The starting design is a 77-residue minibinder whose two helices, joined by a loop, lie along the helices of its target, an ESAT-6-like protein from Eubacteriales.

Target sequence: MPDIKITFAEVRAKNQQIRKHNQTLDDTLKQIKNIINALEADWTSDTSDTIRSKITGMQPKFDSYREVIESYAKFLDNTVEQYETTEGTLQTNAASQFI

Starting design: PTKLERFQERDRQLEEKRARVAERPREVNQLIREIREMGLPAEGLHRAAEATKKSVDIFKTAVDRLLRPVRALIRAQ

Co-folded model of the target and the binder:
């Protein structure tokens, strides 16, 4: 077990920020797709169609990475909860030893 | 709005949002570094965030390539 000091509120706050940035990324990617589609109305070529297809084809990768990050954020929340429980148990046990 | 004005607005919007996309994985990577410095297990999270950043870089390059001919059309006006 590494020798660490943990503020559980700080870890939860960082975890929430990670999830928010991940959501902002997803929202911004969607907005870019909409703008690219609007460009298509005014301009298309074989080259631009290829690039648009590449951009669209990347969405499953972003979806997959978002899901992995979300899963690990939940794992981190559980890990912090375990530290809280263990620390509470150790403090209680130490106190009871000196009654 | 004219076709030129629409191209100029789309170019501005895409540049702004591309910059916003690039910032997100940098912020996530910084937060993950801080979590790891606190001694918590975050290697899987780190790997997923690095994969995201790499994909964002490829995405940005594709957007840049899409914008090159649009910018050439704007300059030709």
């Amino acid at each position: 077990m590494p020798d660490i000091k943990i503020t559980f509120a700080e870890v939860r706050a960082k975890n929430q920020q990670i999830r928010k940035h991940n959501q902002t990324l997803d929202d911004t990617l969607k907005q870019i797709k909409n703008i690219i589609n609007a460009l298509e109305a005014d301009w298309t070529s074989d080259t631009s169609d290829t690039i648009r297809s590449k951009i669209t084809g990347m969405q499953p990768k972003f979806d997959s990475y978002r899901e992995v990050i979300e899963s690990y954020a939940k794992f981190l929340d559980n890990t912090v909860e375990q530290y809280e429980t263990t620390e509470g148990t150790l403090q209680t046990n130490a106190a009871s030893q000196f009654i | 709005p004219t076709k030129l004005e629409r191209f100029q607005e789309r170019d501005r919007q895409l540049e702004e949002k591309r910059a916003r996309v690039a910032e997100r994985p940098r912020e996530v990577n910084q937060l993950i570094r801080e979590i790891r410095e606190m001694g918590l297990p975050a290697e899987g999270l780190h790997r997923a965030a690095e994969a995201t950043k790499k994909s964002v870089d490829i995405f940005k390059t594709a957007v840049d390539r899409l914008l090159r001919p649009v910018r050439a059309l704007i300059r030709a006006q």

The binder's first helix runs from a salt bridge between its Arg6 and target Asp42 to another between its Glu34 and target Lys14. In between, binder Leu14, Val21 and Leu31 meet a largely aliphatic stretch of the target. The second helix runs back alongside it, setting Phe59 among target Leu29, Ile32, Ile55, Met58 and Phe62, and ending against target Trp43. All structures here are predicted, and every effect on binding is judged from those computed complexes rather than measured.

## Design 1: position 14

Mutating binder leucine 14 to methionine gives a large predicted impairment in binding. In the first helix, the leucine rests against target Ile32 and Ile35. With methionine, the binder shifts its pose and the residue meets target Phe75 and Thr79 instead, so the loss may reflect the whole rearrangement more than the local fit. The starting design is kept.

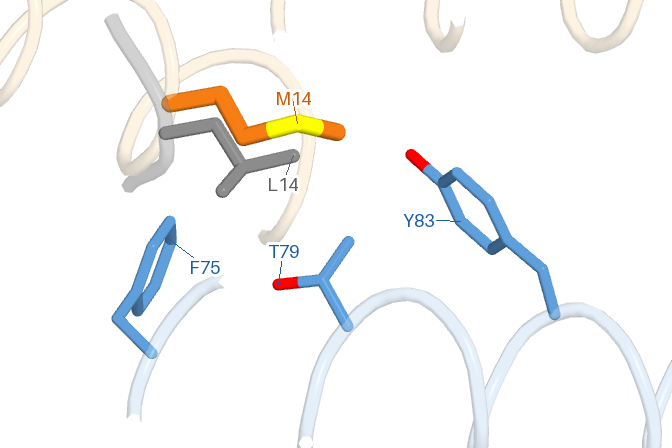
Leucine 14 (gray) to methionine (orange), with the old binder laid onto the new pose and target Phe75, Thr79 and Tyr83 in blue. In every panel, a dashed line is a polar contact in that particular model; only those that persist from model to model count as bonds in the text.

## Design 2: position 55

The modeled complex suggests that changing binder serine 55 to glutamine tightens binding. The serine, in the second helix, reaches only target Phe62, whereas glutamine also touches Met58, Lys61 and Tyr65. The longer side chain probably covers surface that serine leaves open. Elsewhere, binder Leu14 gains target Ile36, while binder Met38 and Thr52 lose target Val11 and Tyr65, respectively. This becomes the best design so far, and Gln55 is carried forward.

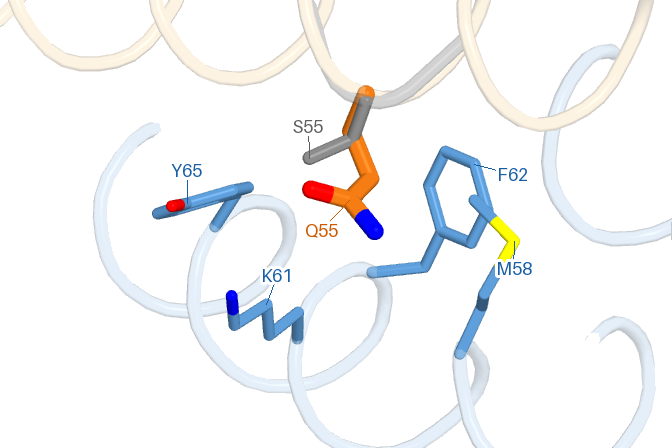
Serine 55 to glutamine, with target Met58, Lys61, Phe62 and Tyr65.

## Design 3: position 54

The variant with binder lysine 54 changed to glutamate falls far short of the best design so far in predicted binding. Neither side chain makes a steady target contact, and the only loss is between binder Ile35 and target Leu76. Reversing the charge may disturb the binder's electrostatics, but the contacts do not explain so large an effect. Lys54 stays.

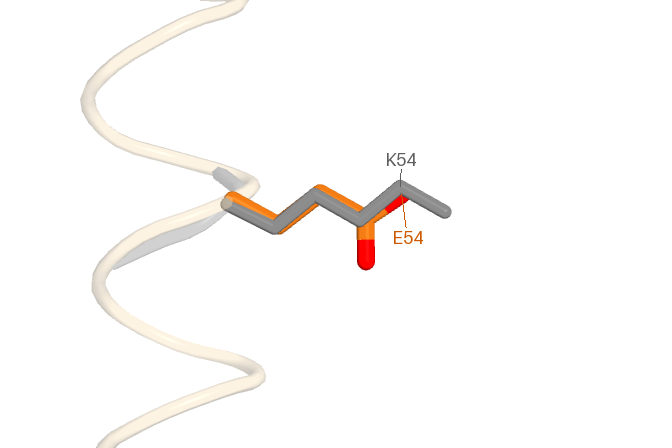
Lysine 54 to glutamate, with no target residue close enough to be drawn.

## Design 4: position 58

Carrying isoleucine 58 to leucine, the binder is essentially unchanged in modeled binding. Isoleucine leans on target Met58, which leucine only grazes. Binder Gln55 gains a hydrogen bond to that methionine's backbone, while binder Arg24 loses one to target His21. The gains and losses may offset each other, and the mutation is set aside.

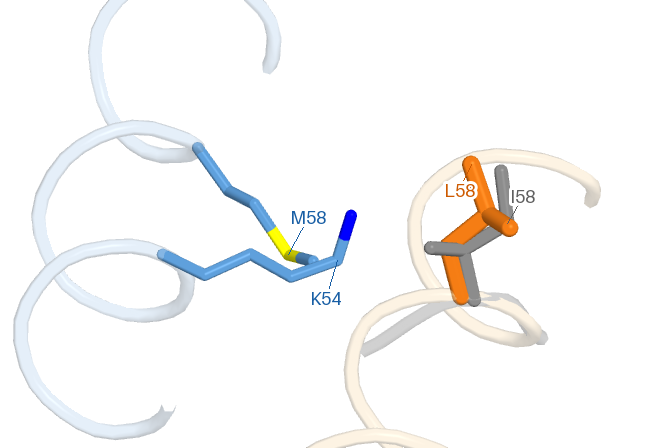
Isoleucine 58 to leucine, beside target Lys54 and Met58.

## Design 5: position 41

Changing binder proline 41 to glycine is expected to reduce affinity sharply. The proline sits in the loop and just brushes target Leu76; glycine makes an equally faint contact with target Phe98. Neither contact accounts for the result. Because proline restricts the backbone and glycine frees it, a plausible inference is that a stiff loop helps keep the helices aligned. Pro41 is retained.

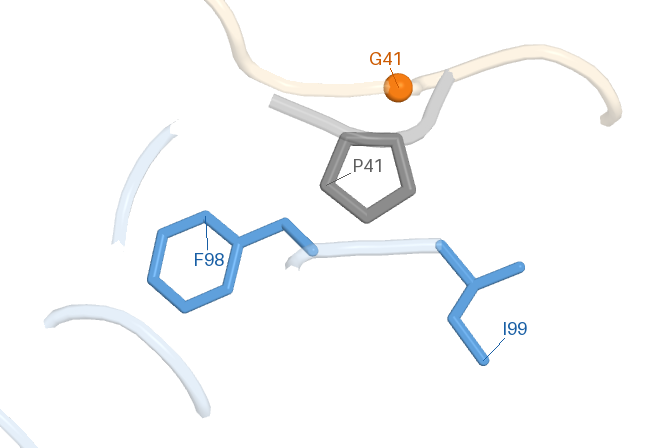
Proline 41 to glycine, with target Phe98 and Ile99.

## Design 6: position 62

Mutating binder alanine 62 to isoleucine seems to diminish predicted affinity. Alanine fits against target Ile55, and isoleucine adds target Lys54. However, binder Leu14, Lys17 and Leu66 lose their respective contacts with target Ile36, Ile35 and Arg52. The bulky, branched side chain may prop the neighboring surfaces apart, costing more than its new contact repays. Ala62 stays.

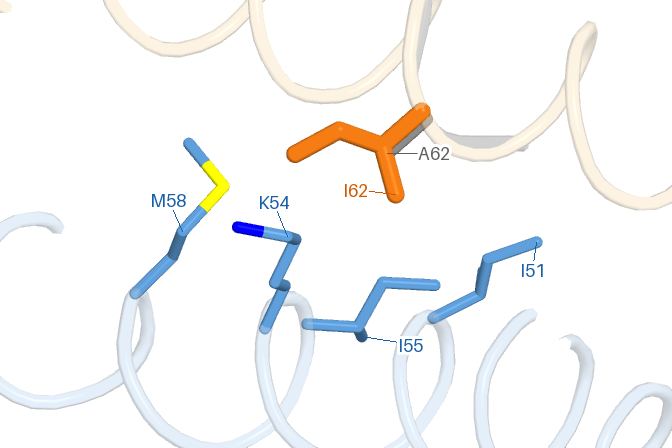
Alanine 62 to isoleucine, among target Ile51, Lys54, Ile55 and Met58.

## Design 7: position 7

Changing binder phenylalanine 7 to leucine is, by prediction, a probable improvement. Near the start of the first helix, phenylalanine touches target Leu39, Asp42 and Trp43, while leucine keeps only Asp42. Binder Leu66 now reaches target Leu39 but loses Arg52, and binder Val28 loses target Ile18. The smaller residue may let this end of the binder settle differently, although the contacts alone do not explain the gain. The design with Leu7 and Gln55 becomes the best design so far.

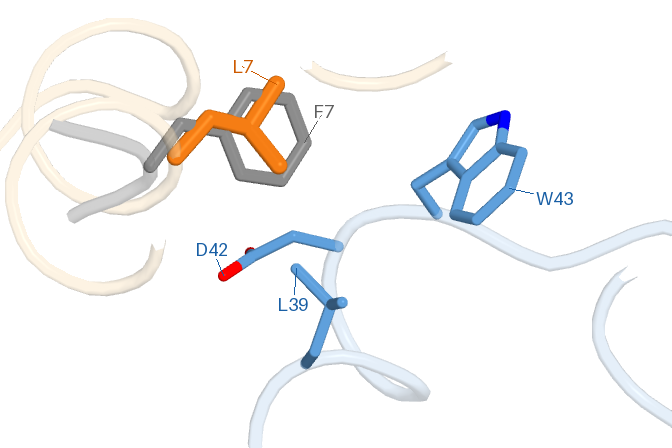
Phenylalanine 7 to leucine, with target Leu39, Asp42 and Trp43.

## Design 8: position 24

The modeled complex suggests that mutating binder arginine 24 to lysine does not appreciably change binding. Both residues form a hydrogen bond with target His21 and lie along target Thr24 and Leu25. A long side chain tipped with a hydrogen-bond donor appears to serve in either form. Arg24 is kept.

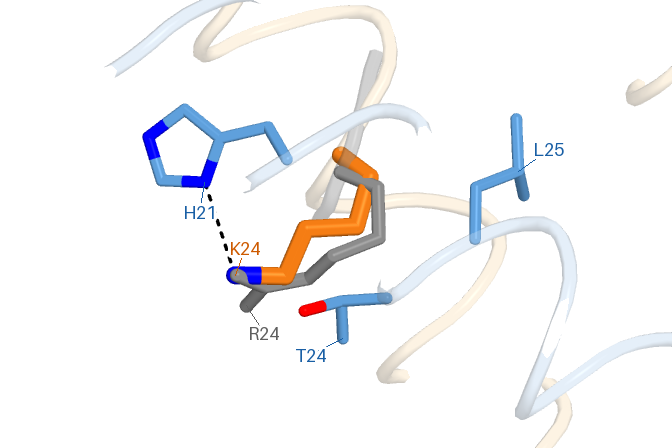
Arginine 24 to lysine, with target His21, Thr24 and Leu25.

## Design 9: position 58 with Leu7

The binder's isoleucine 58 to leucine variant, now made alongside Leu7, parallels the best design so far in predicted binding. As before, contact with target Met58 fades, binder Gln55 gains a hydrogen bond to its backbone, and binder Arg24 loses its bond to target His21. This exchange thus appears with either residue at binder position 7. Ile58 remains.

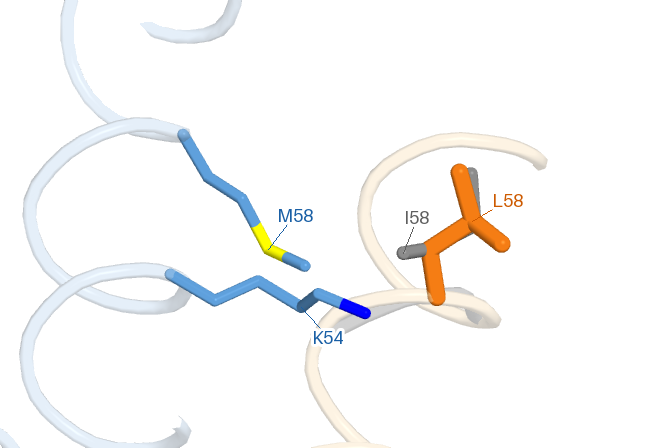
Isoleucine 58 to leucine, near target Lys54 and Met58.

## Design 10: position 28

With valine 28 changed to isoleucine, the binder is computed to bind about as well as before. Both residues touch target His21, and the slightly longer isoleucine extends to target Asn22. There seems to be room for an extra carbon beside these polar residues, but little reward for adding it. Val28 stays.

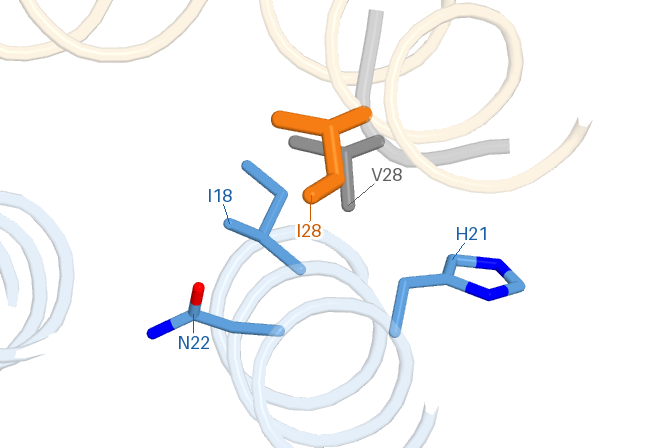
Valine 28 to isoleucine, with target Ile18, His21 and Asn22.

## Design 11: position 40

Incorporating leucine 40 to isoleucine in the binder's loop is not expected to alter affinity. Leucine touches target Val11 and Leu76, whereas isoleucine holds only Val11. New contacts from binder Val28 to target Ile18 and from binder Met38 to target Thr7 may make up the difference. The mutation is not carried forward.

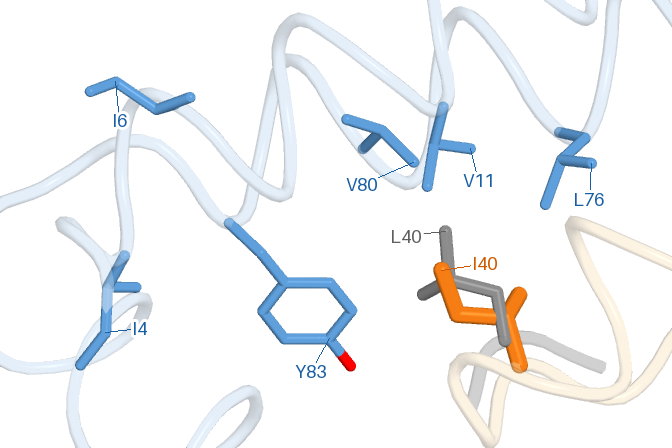
Leucine 40 to isoleucine, with target residues including Val11, Leu76, Val80 and Tyr83.

## Design 12: position 66

Changing binder leucine 66 to phenylalanine seems to leave predicted affinity intact. Late in the second helix, either side chain nestles among target Ile36, Leu39, Trp43, Ser48 and Ile51. Nearby, binder Arg65 gains target Ile51 and binder Val70 loses target Leu39. This mostly hydrophobic site apparently accepts an aromatic ring without preferring it. Leu66 is retained.

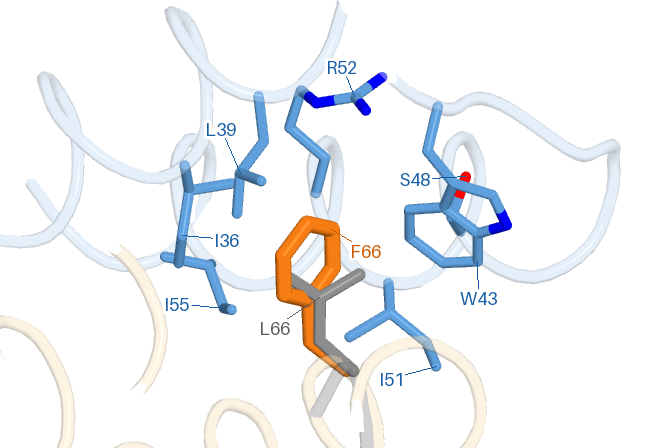
Leucine 66 to phenylalanine, among target Ile36, Leu39, Trp43, Ser48 and Ile51.

## Design 13: position 37

Mutating binder glutamate 37 to alanine probably makes no difference to modeled binding. The position lies near the end of the first helix, and neither residue steadily engages the target. Alanine suits a helix, and the carboxylate it replaces appears to contribute little to the interface. Glu37 stays.

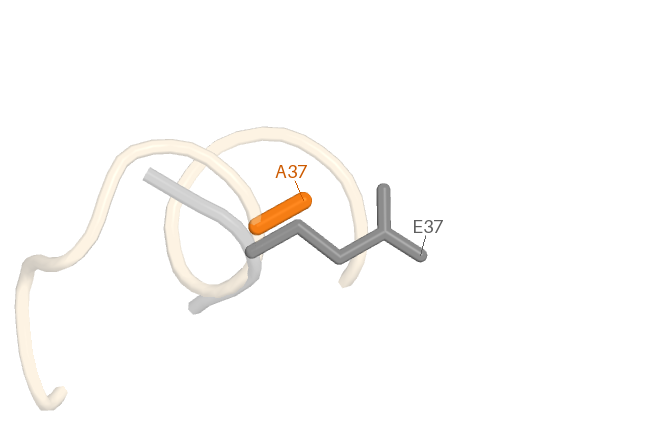
Glutamate 37 to alanine, with no target residue near enough to appear.

## Design 14: position 66 again

The modeled complex suggests that changing binder leucine 66 to asparagine loosens binding greatly. Of leucine's target partners, asparagine keeps Ile51 but gives up Ile36, Leu39, Trp43 and Ser48. Instead, it touches target Thr50 and forms hydrogen bonds to target Ser45 and the backbone of Asp49. Since phenylalanine is tolerated here, the likely requirement is hydrophobic bulk, which these polar bonds do not replace. Leu66 is kept.

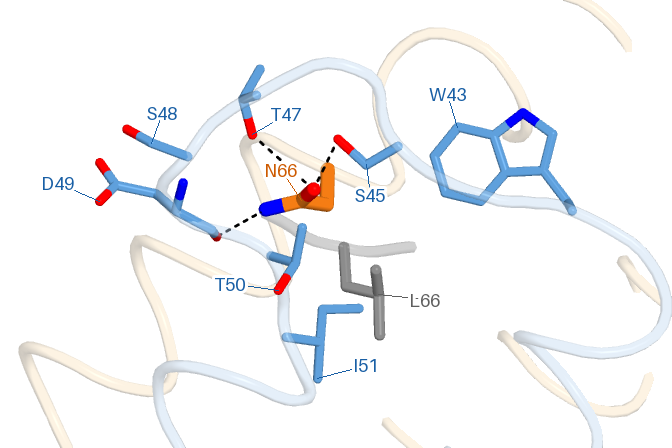
Leucine 66 to asparagine, with target Trp43, Ser45, Asp49, Thr50 and Ile51.

## Design 15: position 34

The binder's glutamate 34 to lysine variant roughly matches the best design so far in predicted binding. The salt bridge to target Lys14 disappears, although the new lysine still touches that residue. At the other end of the helix, binder Arg10 gains a salt bridge to target Asp42 and a contact with Ala38. These may compensate, or the original bridge may be worth little. Glu34 remains.

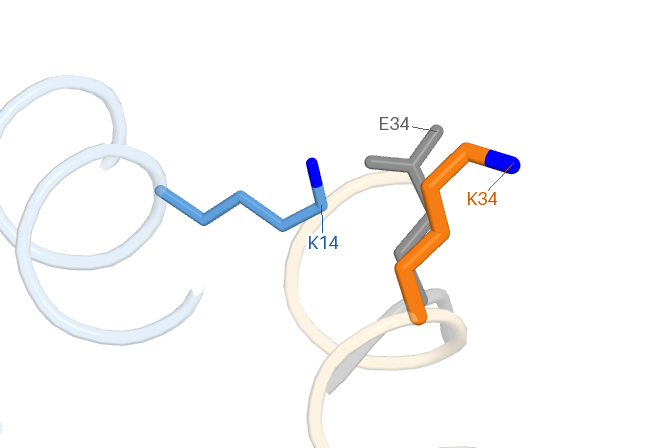
Glutamate 34 to lysine, beside target Lys14.

## Design 16: position 34 again

Carrying glutamate 34 to aspartate, the binder is about unchanged in computed binding. The shorter acid preserves both the contact and the salt bridge with target Lys14. Taken with the lysine variant, this suggests that the position is fairly indifferent to both length and charge. The mutation is set aside.

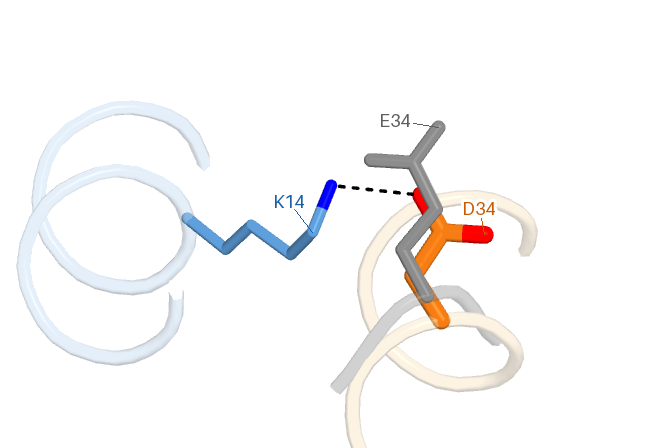
Glutamate 34 to aspartate, beside target Lys14.

## Design 17: position 69

Changing binder proline 69 to serine is predicted to leave affinity much as it is. Both residues lie against target Trp43, so the proline ring appears dispensable at this point in the second helix. Elsewhere, binder Leu14 loses target Ile32 and Ile36, while binder Val28 gains target Ile18 and binder Leu40 gains target Tyr83, with no evident net effect. Pro69 stays.

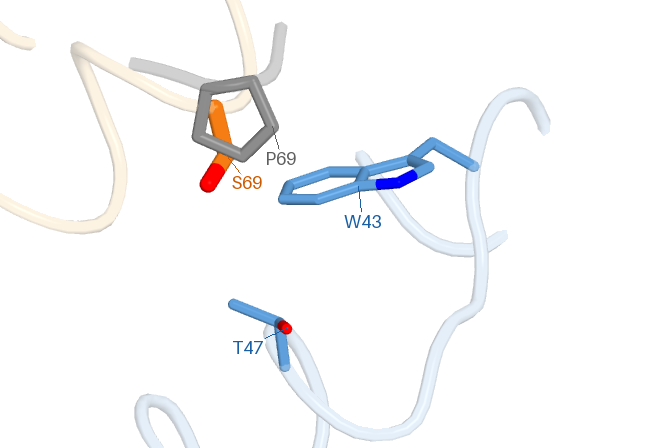
Proline 69 to serine, with target Trp43 and Thr47.

## Design 18: position 65

Mutating binder arginine 65 to glutamine seems to preserve modeled affinity. Arginine places its positive charge near that of target Lys54. Neutral glutamine removes this pairing and only skims target Ile51 and Lys54. The lack of benefit suggests that any repulsion is mild, perhaps because water screens the charges. Arg65 is retained.

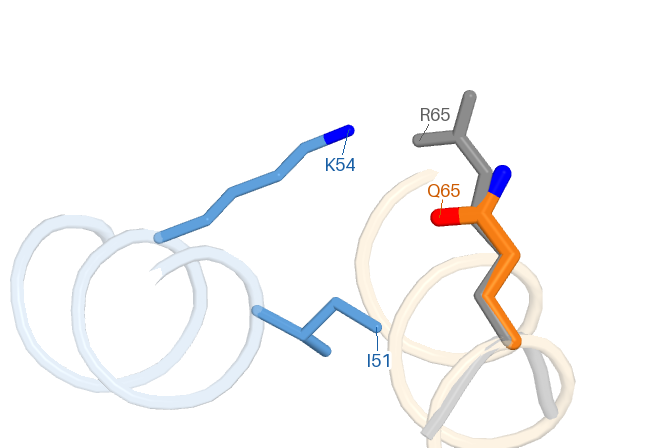
Arginine 65 to glutamine, with target Ile51 and Lys54.

## Design 19: position 14 with Leu7 and Gln55

Changing binder leucine 14 to methionine, now alongside Leu7 and Gln55, is predicted to be roughly neutral for binding. Methionine keeps leucine's contacts with target Ile32, Ile35 and Ile36. The same mutation shifts the pose of the starting design, so its effect appears to depend on the surrounding sequence. Binder Leu7 and Gln55 may steady the pose, although this comparison cannot separate their roles. Leu14 stays.

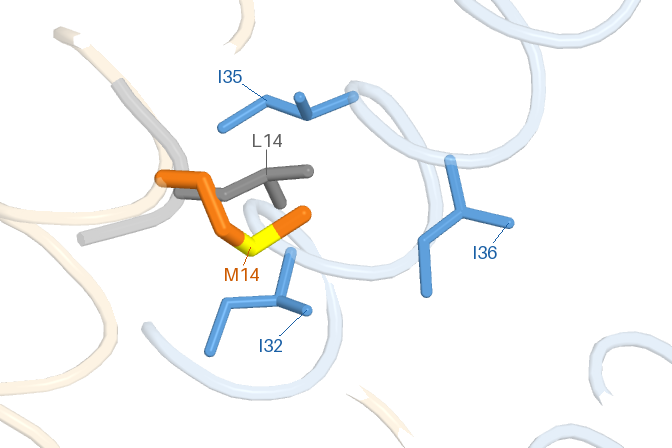
Leucine 14 to methionine, with target Ile32, Ile35 and Ile36.

## What the target favors

The best design overall is design 7, which combines serine 55 to glutamine with phenylalanine 7 to leucine. It is predicted to bind better than the starting design, and its interface is modeled with confidence.

Final design: PTKLERLQERDRQLEEKRARVAERPREVNQLIREIREMGLPAEGLHRAAEATKKQVDIFKTAVDRLLRPVRALIRAQ

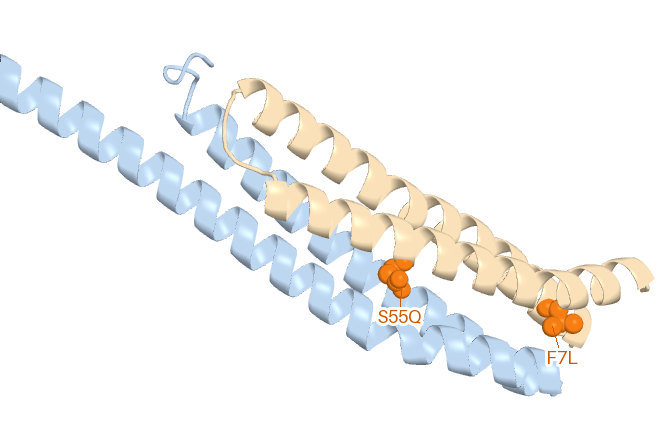
The final complex, with the target in pale blue, the binder in pale orange, and binder Leu7 and Gln55 as orange spheres.

The predictions favor a binder that lays a long hydrophobic face against the target's helices. Binder Leu14 and Phe59 meet the patch around target Ile32, while binder Leu66, Val70 and Leu73 gather around target Trp43, although the roles of Phe59, Val70 and Leu73 rest on modeled contacts alone. Binder position 66 calls for a large nonpolar side chain, either leucine or phenylalanine. Preferred size varies from site to site: glutamine does better than serine at 55, but leucine does better than phenylalanine at 7, and alanine better than isoleucine at 62.

The conservative mutations tried at binder positions 24, 28, 40 and 58 change little, as do the charge changes at 34, 37 and 65 and serine at 69. Leucine is the safer choice at 14, where methionine's effect depends on context. The predictions argue most strongly against asparagine in the hydrophobic site at 66, glycine in place of the loop proline at 41, and glutamate in place of lysine at 54, even though those last two positions have little or no contact with the target.